The target is a DUF2508 domain-containing protein from Bacillota, possibly just one domain of it. Its binding site is a mostly helical surface with a short adjoining loop, mixing hydrophobic and charged side chains. The binder is a nanobody, numbered sequentially along its chain rather than by an antibody convention.

Target sequence: MAKKCNGDRPKKDDKSILKEIEEAKEELQIAEKAFQWAKNEPEEIDAAIARLEAAMIRYNVLIRKAKDMGIKKEIWPQ

Starting nanobody: QVQLVESGGGLVQPGGSLRLSCAASGSIFGILLEGWYRQAPGEQRESVASMFALGGTNYADSVKGRFTISRDNAKNTVALQMNSLKPEDTAVYYCHAVYLETGGYQYYWGQGTQVTVSS

A model of the two together, with the target as the first chain:
């Protein structure tokens, strides 16, 4: 019995990466708000920027992984 | 190595409008944030507006509803549209950005442009 091609339903790994992407997006939004609340002290601003950097790197890694897995979303960022 | 070039400052009457622009030059592999700070004489520099990598924005409470930050990706510029200007908006305005470059993320400031709101 021949199996149908993918596209009938998402695979388990696809659902896991999509969940990780949503979590990373939430962390990005939290980091953006933390930057908004940083004091005008240079060290606090530097810390807020470092948090944004880490969140953005993780988000981009996950998006690239999802694209490499062939997952299509009309809302993928470039 | 990136350079930020600002334009659009000047003298305007209360209630008027100005549009500040900041052009980035050089090789940029990614944008973490872009924004505008201002500093009035004798005061600390304060954040006015910021735009983040995914399009989120922040504004100081004193400018919400009056100022809008935007980006033109084709021209690689970020702008601050300032409407309903008040004398308390008088300050030097600085473009700032954090960009991804070959060696990692780097932080940049423009030289500043004067905005004066006066009768």
């Amino acid at each position: 019995m021949a199996k149908k091609c993918n596209g009938d339903r998402p695979k388990k790994d696809d659902k896991s990466i999509l969940k990780e992407i949503e979590e990373a997006k939430e962390e990005l939004q939290i980091a953006e708000k933390a930057f908004q609340w940083a004091k005008n002290e240079p060290e606090e601003i530097d810390a807020a920027i470092a948090r944004l950097e880490a969140a953005m790197i993780r988000y981009n890694v996950l998006i690239r992984k999802a694209k490499d897995m062939g997952i299509k979303k009309e809302i993928w960022p470039q | 190595q990136v350079q930020l070039v600002e334009s659009g400052g000047g003298l305007v009457q209360p209630g008027g409008s100005l549009r500040l622009s900041c052009a980035a030059s050089g090789s940029i592999f990614g944008i973490l944030l872009e924004g505008w700070y201002r500093q009035a004489p004798g005061e600390q520099r304060e954040s006015v507006a910021s735009m983040f990598a995914l399009g989120g924005t922040n504004y100081a409470d004193s400018v919400k509803g009056r100022f809008t930050i935007s980006r033109d990706n084709a021209k690689n510029t970020v702008a601050l549209q300032m409407n309903s200007l008040k004398p308390e908006d008088t300050a030097v305005y600085y473009c700032h950005a954090v960009y991804l470059e070959t060696g990692g993320y780097q932080y940049y400031w423009g030289q500043g442009t004067q905005v004066t709101v006066s009768s």

Nothing here is measured: every structure and outcome is a prediction. Each variant is made from, and compared with, the baseline, meaning the best design so far.

## Variant 1

Problem: What does F52I do to the binder's affinity for the target?

Solution: It lowers predicted affinity. F52, in CDR2, rests against target E32, F35 and L52, whereas with isoleucine the binder cannot be placed reliably. The branched side chain may fit this patch less well than the flat ring.

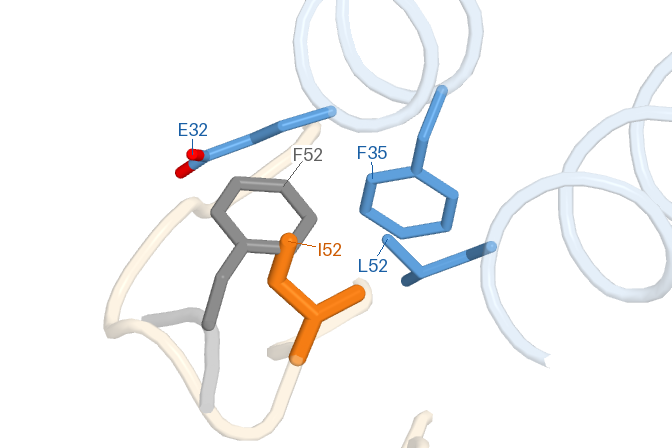
F52I, with the old side chain gray, the new one orange, and target E32, F35 and L52 blue. Each close-up shows one of several predicted models, with close polar atoms joined by dashes; the text counts only contacts that most of the models share.

## Variant 2

Problem: Only variants that improve binding are worth keeping. Does L32G qualify?

Solution: It doesn't; predicted binding goes down. L32, in CDR1, lies against target L52, E53 and M56. Glycine leaves no dependable pose, plausibly because it removes hydrophobic contact and loosens the loop.

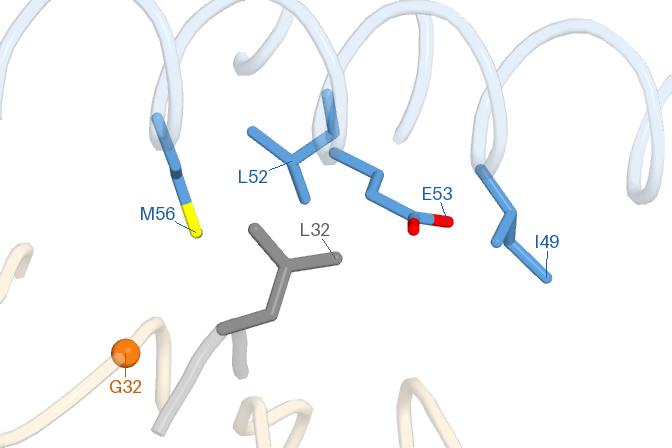
L32G beside target I49, L52, E53 and M56.

## Variant 3

Problem: Is L32I a help, a hindrance, or neither for binding?

Solution: A predicted hindrance. Isoleucine is also hydrophobic, yet leucine's fit against target L52, E53 and M56 gives way to an uncertain pose. Shape seems to matter too, since isoleucine branches closer to the backbone.

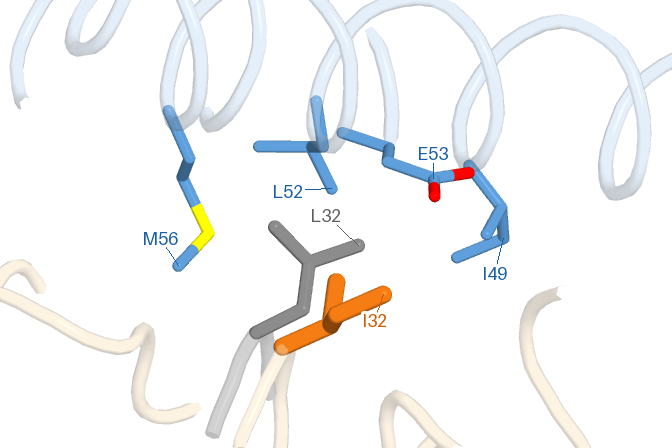
L32I beside target I49, L52, E53 and M56.

## Variant 4

Problem: Is the variant with F52R, N58H and Y105V going to bind worse?

Solution: Yes, it is predicted to. In the baseline, F52 meets the patch around target F35, N58 in CDR2 touches target Q36, and Y105 in CDR3 covers target E53 and I57. The variant has no reliable pose, and no single change can be blamed.

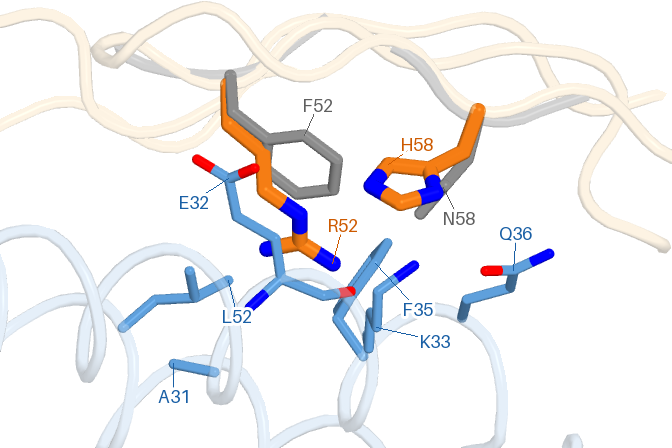
F52R and N58H laid onto the earlier pose, near target E32, F35, Q36 and L52.

## Variant 5

Problem: Can F52N be regarded as beneficial for engaging the target?

Solution: No, predicted binding is about the same, so F52 stays. The binder shifts, and N52 trades the ring's contacts for packing against target L28 and a hydrogen bond to E32. Binder L33 and S50 also reach target E32, while Y105 leaves target I57. These gains and losses may cancel.

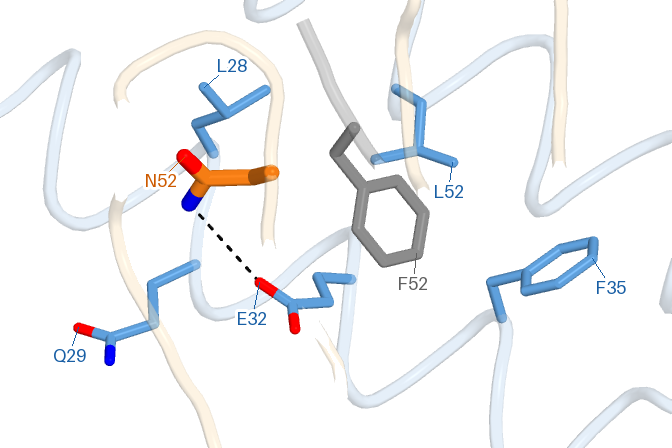
F52N with target L28, E32, F35 and L52.

## Variant 6

Problem: What do L33D, N58S and Y105W together do to affinity?

Solution: They lower predicted affinity, and the pose becomes uncertain. L33, in CDR1, only grazes target F35, I49 and L52, but a charge beside that hydrophobic group could be costly. The changes facing target Q36, E53 and I57 may also contribute.

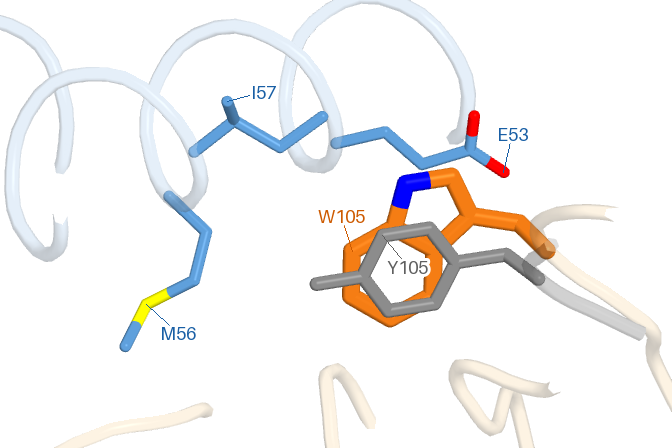
Y105W laid onto the earlier pose, near target E53, M56 and I57.

## Variant 7

Problem: Does Y105M qualify as an improvement?

Solution: It doesn't; modelled binding goes down. Tyrosine lies across target E53 and I57, while methionine yields no trustworthy placement. A flexible, nonpolar chain may be a poor partner for that glutamate.

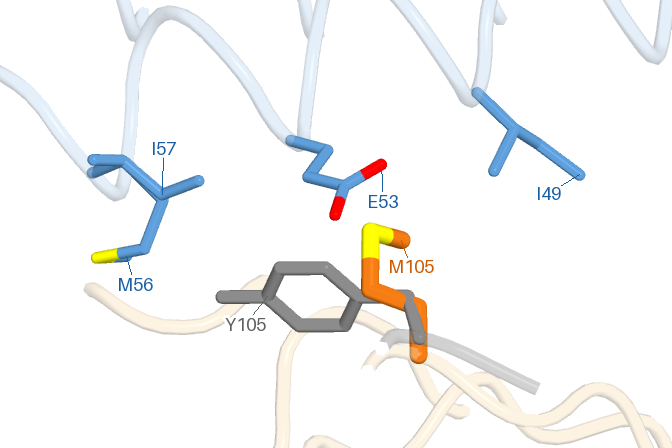
Y105M near target I49, E53, M56 and I57.

## Variant 8

Problem: What is the verdict on L32H, L33Y and N58D together: help, hindrance or neither?

Solution: A hindrance in the prediction, with no settled pose. Polar rings replace the leucines near target L52, and an acid replaces the residue touching target Q36. Crowding of the hydrophobic patch is possible, but the effects cannot be separated.

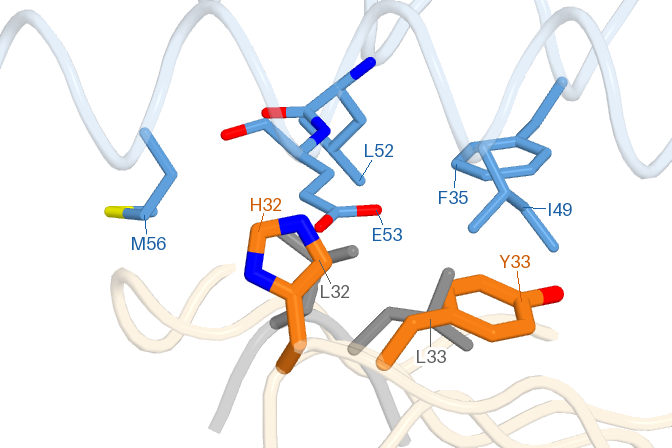
L32H and L33Y near target F35, I49, L52, E53 and M56.

## Variant 9

Problem: Is the L32S variant going to bind worse?

Solution: Yes, worse, as computed. No clear pose emerges, and serine is probably too short and polar to replace leucine against target L52, E53 and M56.

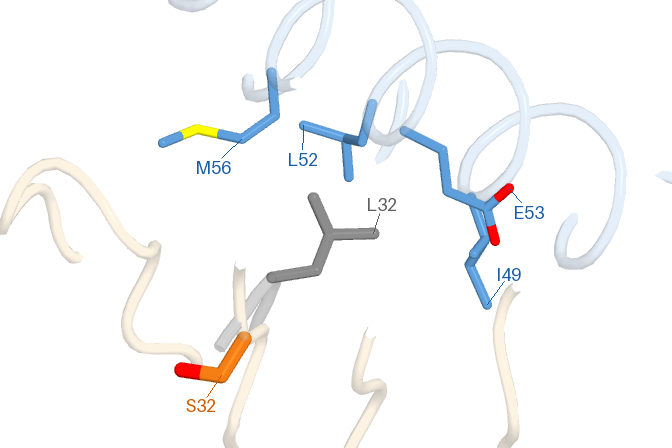
L32S laid onto the earlier pose, beside target I49, L52, E53 and M56.

## Variant 10

Problem: Can L32G, L54F and Y105Q together be regarded as beneficial?

Solution: No, they are predicted to be detrimental, and the binder's placement is unresolved. L54, in CDR2, touches target L28 and Y59 in the baseline. Because L32G is already harmful alone, this says little about a ring there or about glutamine beside target E53.

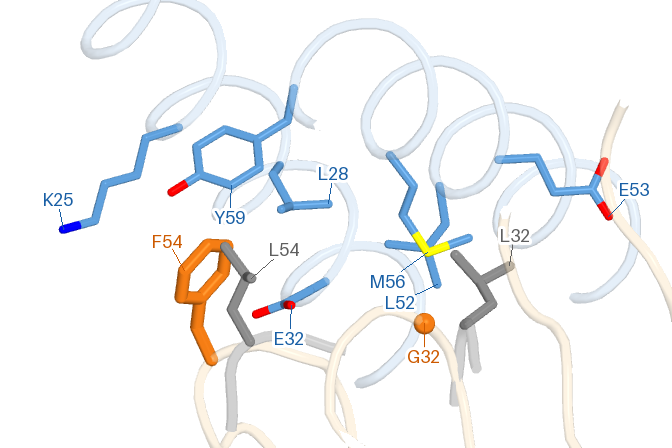
L54F and L32G near target L28, L52, M56 and Y59.

## Variant 11

Problem: What does Y107E do to affinity?

Solution: It raises predicted affinity and becomes part of the baseline. Y107, in CDR3, leans on target I49, whereas glutamate gives up that contact and sits near target D46. Like charges should repel, so the contacts do not explain the gain.

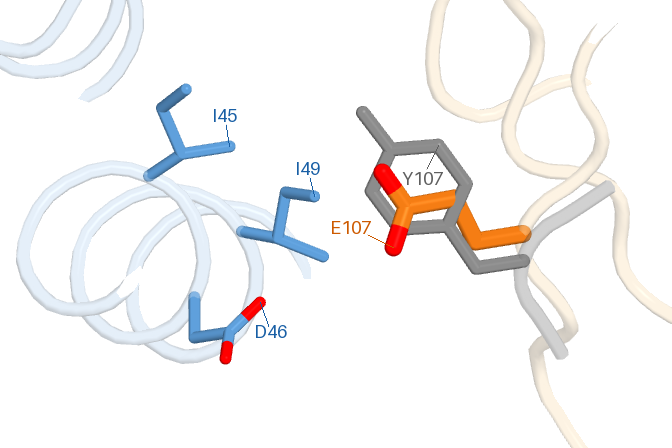
Y107E near target I45, D46 and I49.

## Variant 12

Problem: Does the combination of G30N, F52L and E107R qualify as an improvement?

Solution: It doesn't; predicted binding falls sharply, and no reliable pose remains. Beforehand, G30 in CDR1 has no lasting target contact, F52 meets the patch around target F35, and E107 is near target D46. Arginine could in principle attract that aspartate, but its own effect is hidden among the others.

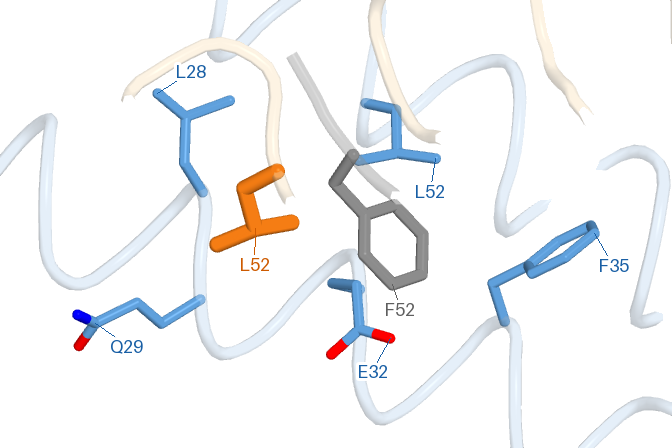
F52L near target L28, E32, F35 and L52.

## Variant 13

Problem: Is F52L alone a help, a hindrance, or neither?

Solution: A large predicted hindrance. Without the ring against target E32, F35 and L52, the pose is uncertain. This baseline appears to depend on phenylalanine's fit, and F52L could suffice to explain the previous result.

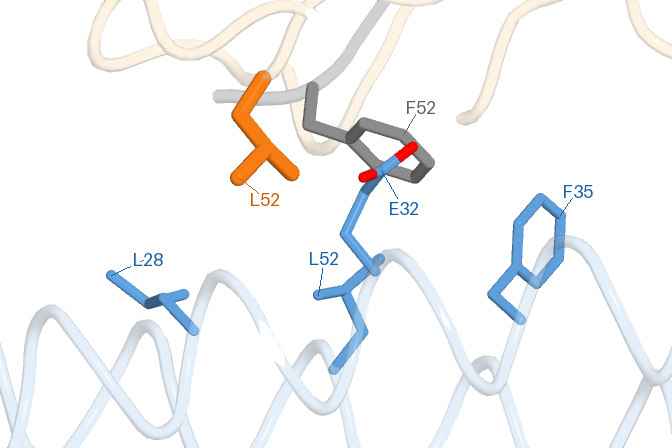
F52L beside target L28, E32, F35 and L52.

## Variant 14

Problem: Is the Y105R variant going to bind worse?

Solution: No, it is predicted to bind better, and R105 joins E107 in the baseline. Tyrosine simply rests on target E53. Arginine keeps that contact, touches target A50, and adds a salt bridge and a backbone hydrogen bond with E53, so charge pairing likely helps. The binder also shifts, taking E107 away from target D46 and bringing framework S47 to target N40.

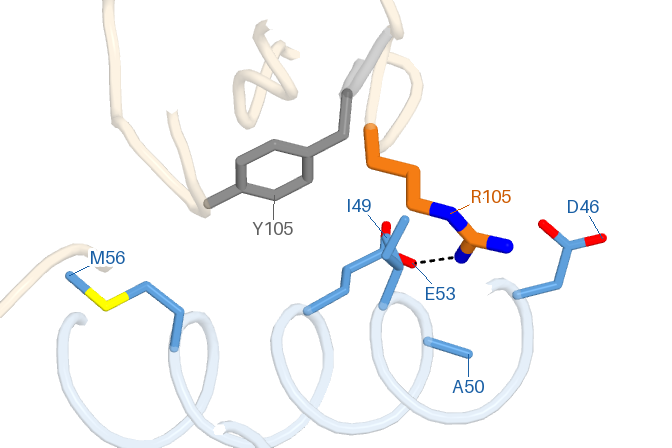
Y105R with target I49, A50 and E53.

## Variant 15

Problem: Can S50D, F52Y and R105N together be regarded as beneficial?

Solution: No, they are strongly detrimental to predicted binding. D50, in CDR2, gains a salt bridge with target K39, but Y52 lacks phenylalanine's contact with target L52. N105 hydrogen-bonds to target E53 without arginine's salt bridge. The losses may outweigh the gain, though none is isolated here.

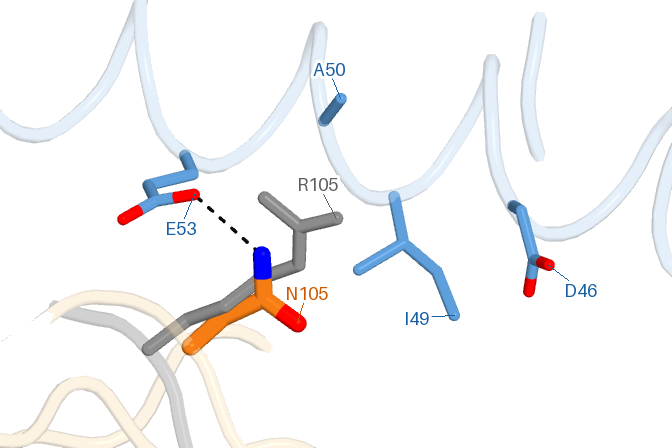
R105N with target I49, A50 and E53.

## Variant 16

Problem: What do F29S, F52L and E107Y together do to affinity?

Solution: They raise predicted affinity, and all enter the baseline. Positions 29, in CDR1, and 107 make no persistent target contact before or after. Leucine keeps phenylalanine's partners, target E32, F35 and L52, while a shift brings binder L32 onto target I49 and L52. Since F52L is harmful in variant 13, its effect seems to depend on context, perhaps R105 or the accompanying changes.

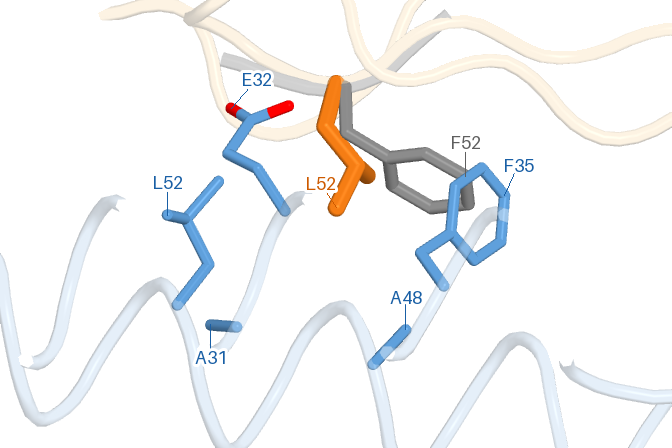
F52L with the old binder laid onto the new pose, near target E32, F35 and L52.

## Variant 17

Problem: Does G56Q qualify as an improvement?

Solution: It doesn't; predicted binding drops steeply. G56, in CDR2, hydrogen-bonds through its backbone to target E32. Glutamine instead presses against E32 and bonds to that residue's backbone, while binder L32, S47 and S50 lose contacts with target I49, N40 and F35, respectively. Despite gains elsewhere, the added bulk may disturb how the binder sits.

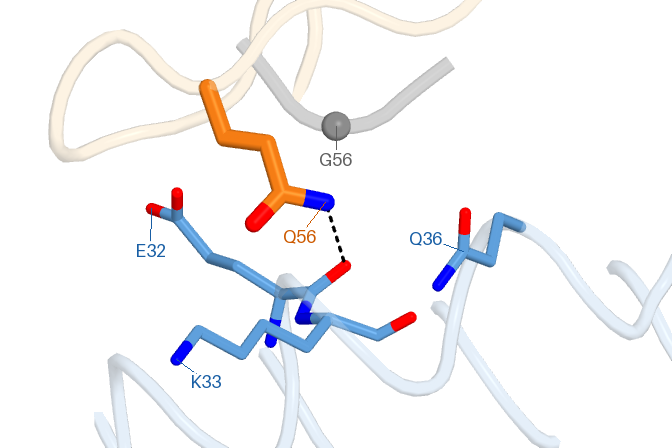
G56Q near target E32, K33 and Q36.

## Variant 18

Problem: Is G56V a help, a hindrance, or neither?

Solution: A hindrance to predicted binding. Valine keeps the backbone bond to target E32 and adds packing against E32 and Q36, but binder N58 loses its hold on target N40. Again, a side chain here seems to cost contacts elsewhere.

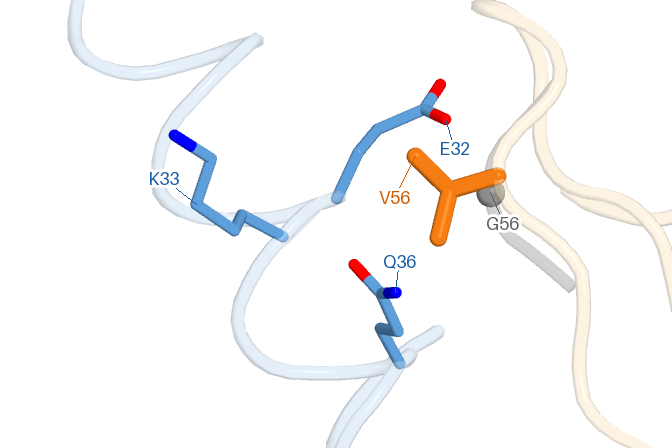
G56V near target E32, K33 and Q36.

## What the target wants

The best design is variant 16, which differs from the start by F29S, F52L and Y105R, with tyrosine restored at 107. It is predicted to bind far better than the starting nanobody, and its interface is modelled with moderate confidence.

Final nanobody: QVQLVESGGGLVQPGGSLRLSCAASGSISGILLEGWYRQAPGEQRESVASMLALGGTNYADSVKGRFTISRDNAKNTVALQMNSLKPEDTAVYYCHAVYLETGGRQYYWGQGTQVTVSS

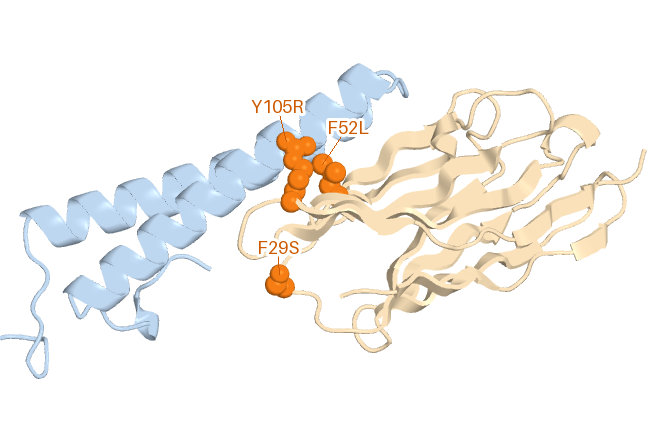
The final complex, with the target pale blue, the binder pale orange, and side chains that differ from the start as orange spheres.

The predictions favor a hydrophobic center with polar contacts around it. Binder L32 covers target I49, L52, E53 and M56, supported by binder L33, V98 and L100. Binder position 52 meets target F35 and L52 with phenylalanine or leucine, depending on the surrounding sequence, although asparagine is tolerated in a shifted pose.

Around that center, they favor arginine at 105 to pair with target E53, and glycine at 56, where the backbone of binder residues 53 to 56 hydrogen-bonds to target E32. The small polar binder residues S47 and N58 hold the target loop at N40.

The predictions argue against shrinking or reshaping binder L32, placing methionine at 105, or adding bulk at 56. They also caution against judging a change by its new contacts alone, or assuming that it behaves alike in every baseline.